# Mutating a minibinder along the sheet edge of a SoxY domain

An exposed β-strand poses a particular chemical problem: its backbone offers hydrogen bonds at fixed spacings, and a partner must meet them while accommodating the neighboring side chains. Here the strand belonged to an Ig-like SoxY domain-containing protein from unclassified Betaproteobacteria, and the partner was a 71-residue minibinder. All structures and binding outcomes were computed, and none was measured experimentally.

Target sequence: MKRRRFLALSLISLPFSTAGQPNAHVSTIDPLVRSFTGGKDVLPGKVTLVLPRIADNGHSVPMTVTVDSPMTPAEHVRAVHLISEKNPVRDMASFYFGPHLARAEFSSRLRLNGSQRVVAIAELSDGSFWSDMVQIEVREAACTED

Starting binder: MEIIEAFEDEDIIFEIYVDIEGGILEIYAKVRDKKGKIVVLAFGFDANDINSDDLEKIIEYLKEEAKEYLQ

Initially, binder strand 4 paired with the target through I38, V40, A42 and G44, from target M92 to P99. Binder strand 3 lay against target L101, F106 and S108. All mutations were in the binder; residues numbered above 71 belong to the target.

## 1. I24N + K37G + F43Y + G44Q

This variant ranked far lower than the start, the initial running best. No reliable binding mode was predicted. K37 had formed a salt bridge with target D91, which glycine cannot make, and G44 a backbone hydrogen bond with P99, where glutamine may have been too bulky.

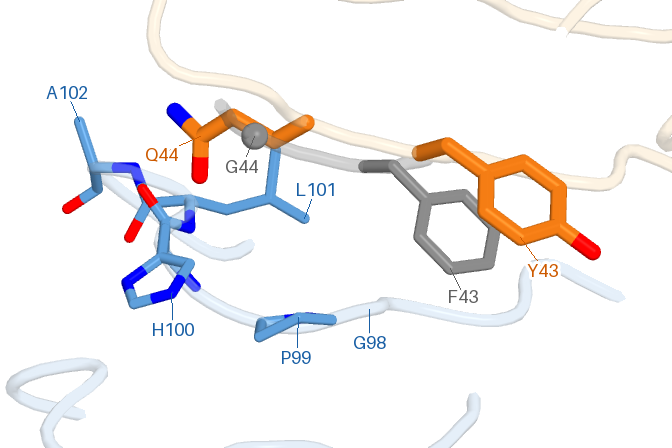
G44Q and F43Y near target G98–A102, overlaid on the earlier pose, with old side chains gray, new ones orange and target residues blue. In every panel, a dashed line is a polar contact in that particular model; some don't hold up in repeat predictions, and the text doesn't count them.

## 2. Y17N + E21R + E26R + G44V

These mutations ranked far below the start. The binder could not be placed with confidence. E21 had paired with target R103, and E26 had hydrogen-bonded to the A102 backbone. Arginines there may have been repelled by R103, while valine may have crowded the P99 loop.

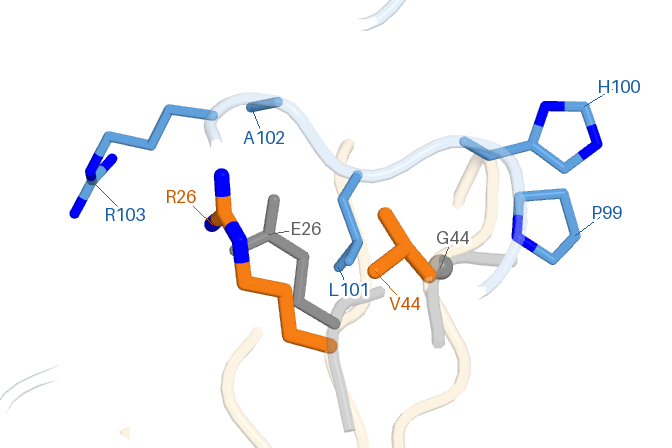
G44V and E26R near target P99–R103, overlaid on the earlier pose.

## 3. K37E + V39T + V40A + A42V

The ranking fell far below the running best. The complex was too uncertain to interpret. Glutamate put a like charge beside target D91, threonine added polarity beside Y96, alanine shortened the side chain covering F95 and F106, and valine added bulk near L101. Any could have contributed.

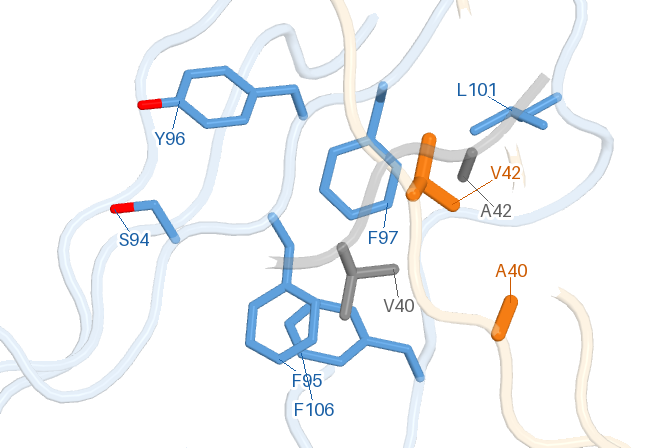
A42V and V40A with target S94–F97, L101 and F106.

## 4. K37Q + V40A

This pair ranked far lower than the running best. Again no dependable pose emerged. Removing the charge facing target D91 and trimming the hydrophobic contact with F95 and F106 together sufficed for this result, although their shares remained unknown.

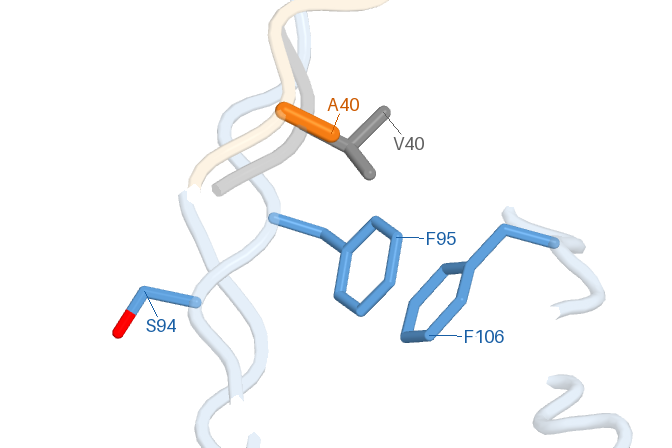
V40A with target S94, F95 and F106.

## 5. A42G + F43Y

The double mutant ranked higher and became the running best. G42 kept the backbone hydrogen bonds to target Y96 and G98 but gave up alanine's contact with L101. Y43 rested against G98 and P99, as phenylalanine had. Glycine may have eased a tight fit, but neither mutation was isolated.

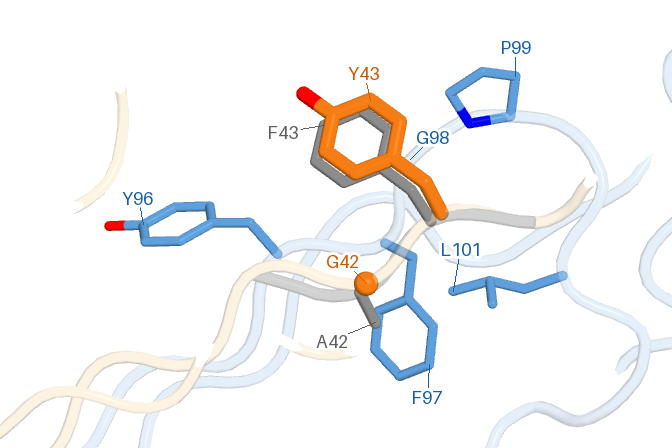
A42G and F43Y with target Y96–P99 and L101.

## 6. E26Q + V40I

The variant ranked lower than the running best. Q26 preserved the hydrogen bond to target A102, I40 reached F106 as well as F95, and binder E21 regained its R103 salt bridge. Binder K37, however, lost contact with A93 and S94. This mixed exchange did not clearly explain the decline.

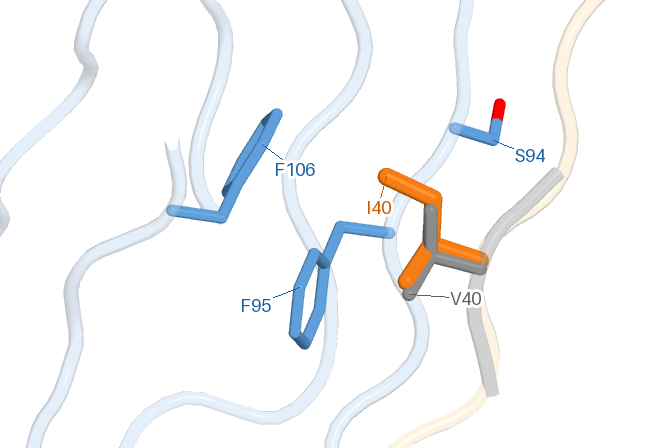
V40I with target S94, F95 and F106.

## 7. E26R + Y28F + K37D + G44L

A far lower ranking followed. The binder adopted a different pose, with L44 taking over the backbone bonds to target Y96 and G98 and touching F95, F97 and F106. R26 moved to S107, and D37 to V89, without the D91 salt bridge. Leucine may have favored this shifted strand register by reaching the aromatic patch.

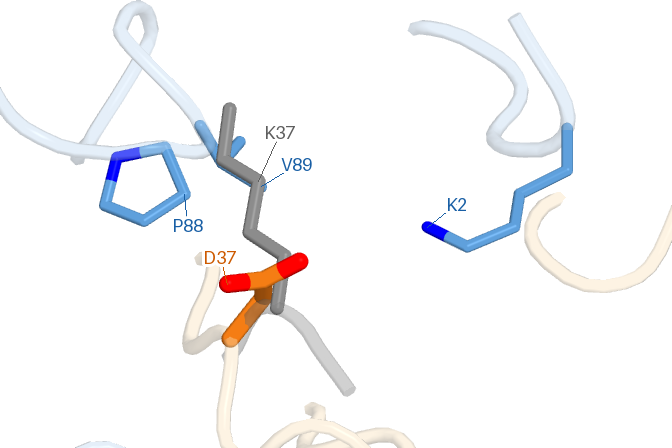
K37D with target K2, P88 and V89, the old binder overlaid on the new pose.

## 8. K30E + L41I + A47I + Y69K

This set ranked higher and was carried forward. E30 hydrogen-bonded to target S108, where lysine had no persistent contact in the running best. I41 stayed against Y96, K69 met that ring more fully than tyrosine had, and I47 remained outside the interface. Binder M1, Y17 and Y28 gained contact with F106, perhaps offsetting contacts lost by K37.

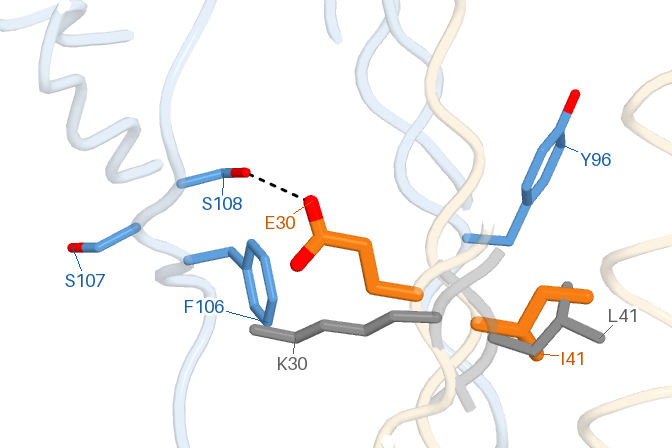
L41I and K30E with target Y96 and F106–S108.

## 9. E26M + Y28P + V40Y + I41V

The design ranked far beneath the running best. Its placement was unresolved. Proline removed the ring covering target L101 and F106 and probably disturbed binder strand 3. Methionine could not reproduce glutamate's hydrogen bonding, and tyrosine may have overfilled the space by F95.

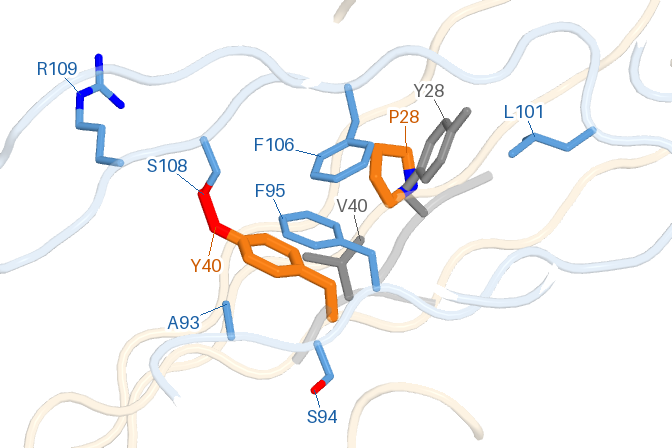
V40Y and Y28P with target A93–F95, L101, F106, S108 and R109.

## 10. I38E + G42A

Together these ranked lower than the running best. Both positions retained their backbone pairing, and A42 touched target F95 and L101. E38 hydrogen-bonded to S108, but binder E30 lost that bond, suggesting competition between the carboxylates. Binder M1 also left F106, and Y28 left L101.

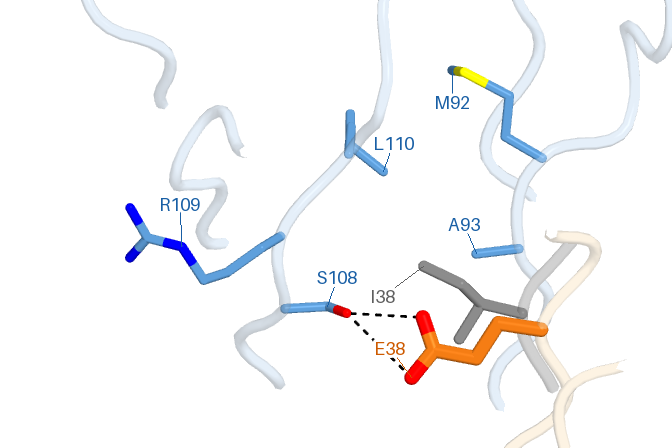
I38E with target M92, A93 and S108–L110.

## 11. D19N + E21V + K35N + F45L

This combination ranked higher and replaced the running best. V21 lay against target A102, a plausible nonpolar match, whereas glutamate had only grazed R103. N35 maintained the V89 contact, N19 and L45 made no lasting target contacts, and binder Y43 lost G98. The individual contributions were not separated.

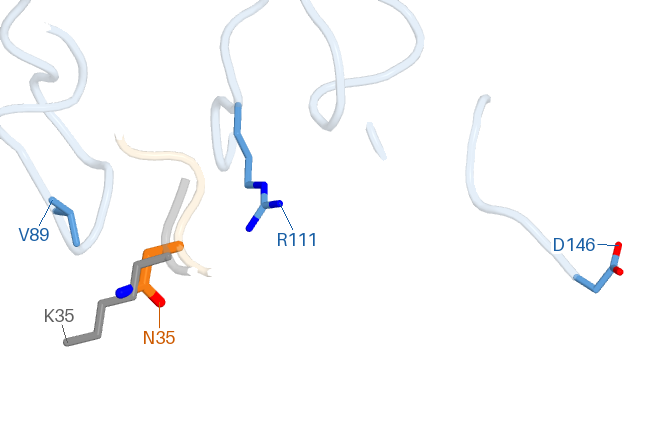
K35N with target V89, R111 and D146.

## 12. E15D + E26R + K37V + I38Y

The result ranked far lower than the running best. No trustworthy complex was predicted. Valine removed the charge that paired with target D91, arginine replaced the glutamate bonded to A102, and tyrosine may have been too large beside A93. Position 15 had been outside the interface.

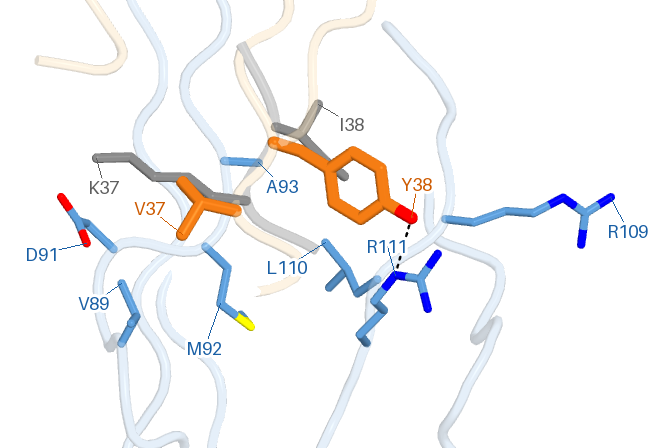
I38Y and K37V with target V89, D91–A93 and R109–R111.

## 13. E26D + N35R + K37Y + I38M

These changes ranked below the running best. D26 kept the bond to target A102, and M38 extended to F95 and S108. Y37 touched D91 and M92 without a salt bridge, R35 only skimmed V89, and binder K34 lost its backbone bond to R111. The polar losses may have outweighed the added packing.

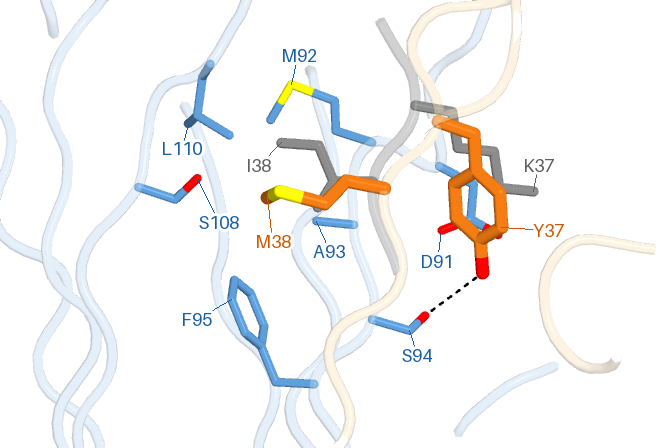
I38M and K37Y with target D91–F95, S108 and L110.

## 14. M1F + E26Q + V39Q + Y43D

Relative to the running best, this variant ranked lower. F1 stayed on target F106, while Q26 and D43 added hydrogen bonds to R103 and H100, respectively. Yet Q39 largely withdrew from Y96, and both the ring against P99 and binder G44's backbone bond to it were lost. The new bonds apparently did not compensate.

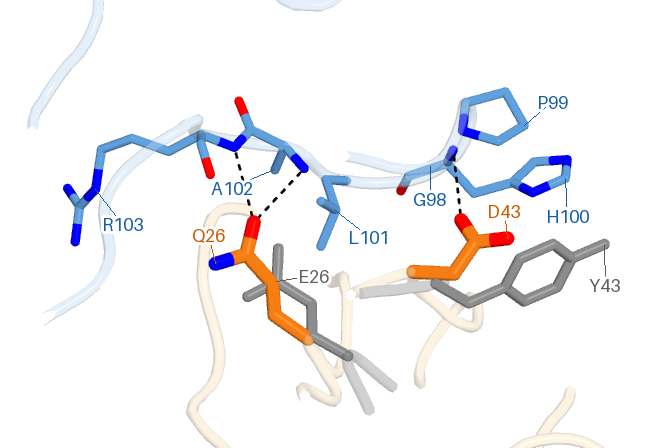
E26Q and Y43D with target G98–R103.

## 15. I38R + V39I

The pair ranked far lower than the running best. Both residues kept their predecessors' contacts, but binder M1 and Y17 left target F106, and E30 lost S108. Arginine near target R109 may have unsettled this region, although the contacts did not fully explain so large a drop.

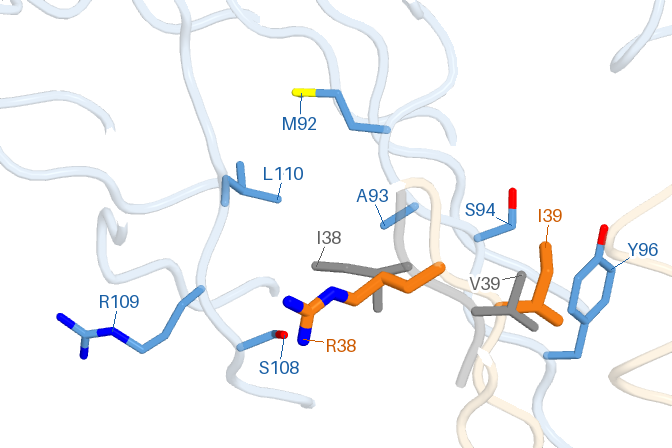
I38R and V39I with target M92–S94, Y96 and S108–L110.

## 16. E15D + R32Y + N35D + G36W

These mutations ranked far below the running best. W36 spread across target N87–V89, R111–N113, A142 and C143, where glycine had made little contact. Y32, however, lost arginine's hydrogen bonds to S108 and R109, D35 scarcely reached V89, and D15 stayed outside the interface. Lost polar anchoring or strain from replacing glycine may have been responsible.

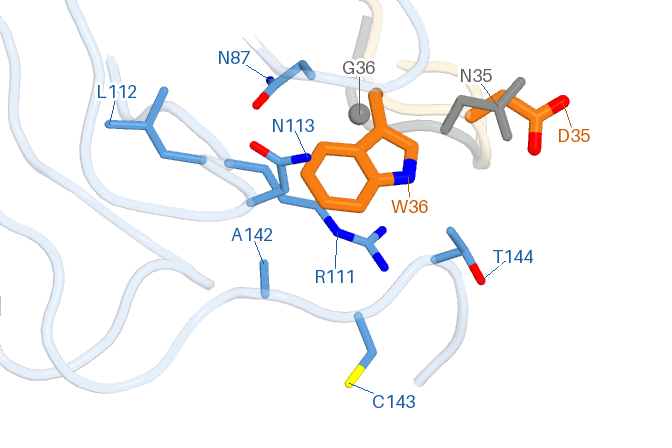
G36W and N35D with target N87, R111–N113 and A142–T144.

## The final design and the target's preferences

The best design overall combined the mutations of steps 5, 8 and 11. It ranked far higher than the start, and its interface was predicted with confidence.

Final binder: MEIIEAFEDEDIIFEIYVNIVGGILEIYAEVRDKNGKIVVIGYGLDINDINSDDLEKIIEYLKEEAKEKLQ

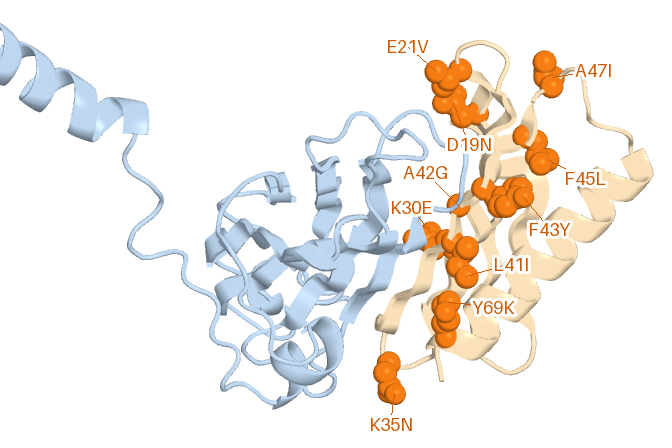
The final complex, with the target pale blue, the binder pale orange and side chains differing from the start as orange spheres.

The predictions favored a continuous strand pairing from binder I38, V40, G42 and G44 to target M92–P99. They favored compact hydrophobic side chains at 38 and 40 and glycine at 42 and 44. Target Y96 was covered by binder V39, I41 and K69, P99 by Y43, and F106 by M1, Y17, Y28 and V40, with the small nonpolar V21 against A102.

Around this core, the favored designs kept specific polar partners: binder E26 for the target A102 backbone, E30 and R32 for S108 and R109, and K37 for D91.

The predictions argued against arginine at 26, charged or bulky residues at 38, shrinking or enlarging V40, adding a side chain at 44, and removing the positive charge at 37. Additional contacts repeatedly accompanied lower rankings when established ones were lost. Because every step combined mutations, these preferences remain inferences about individual positions.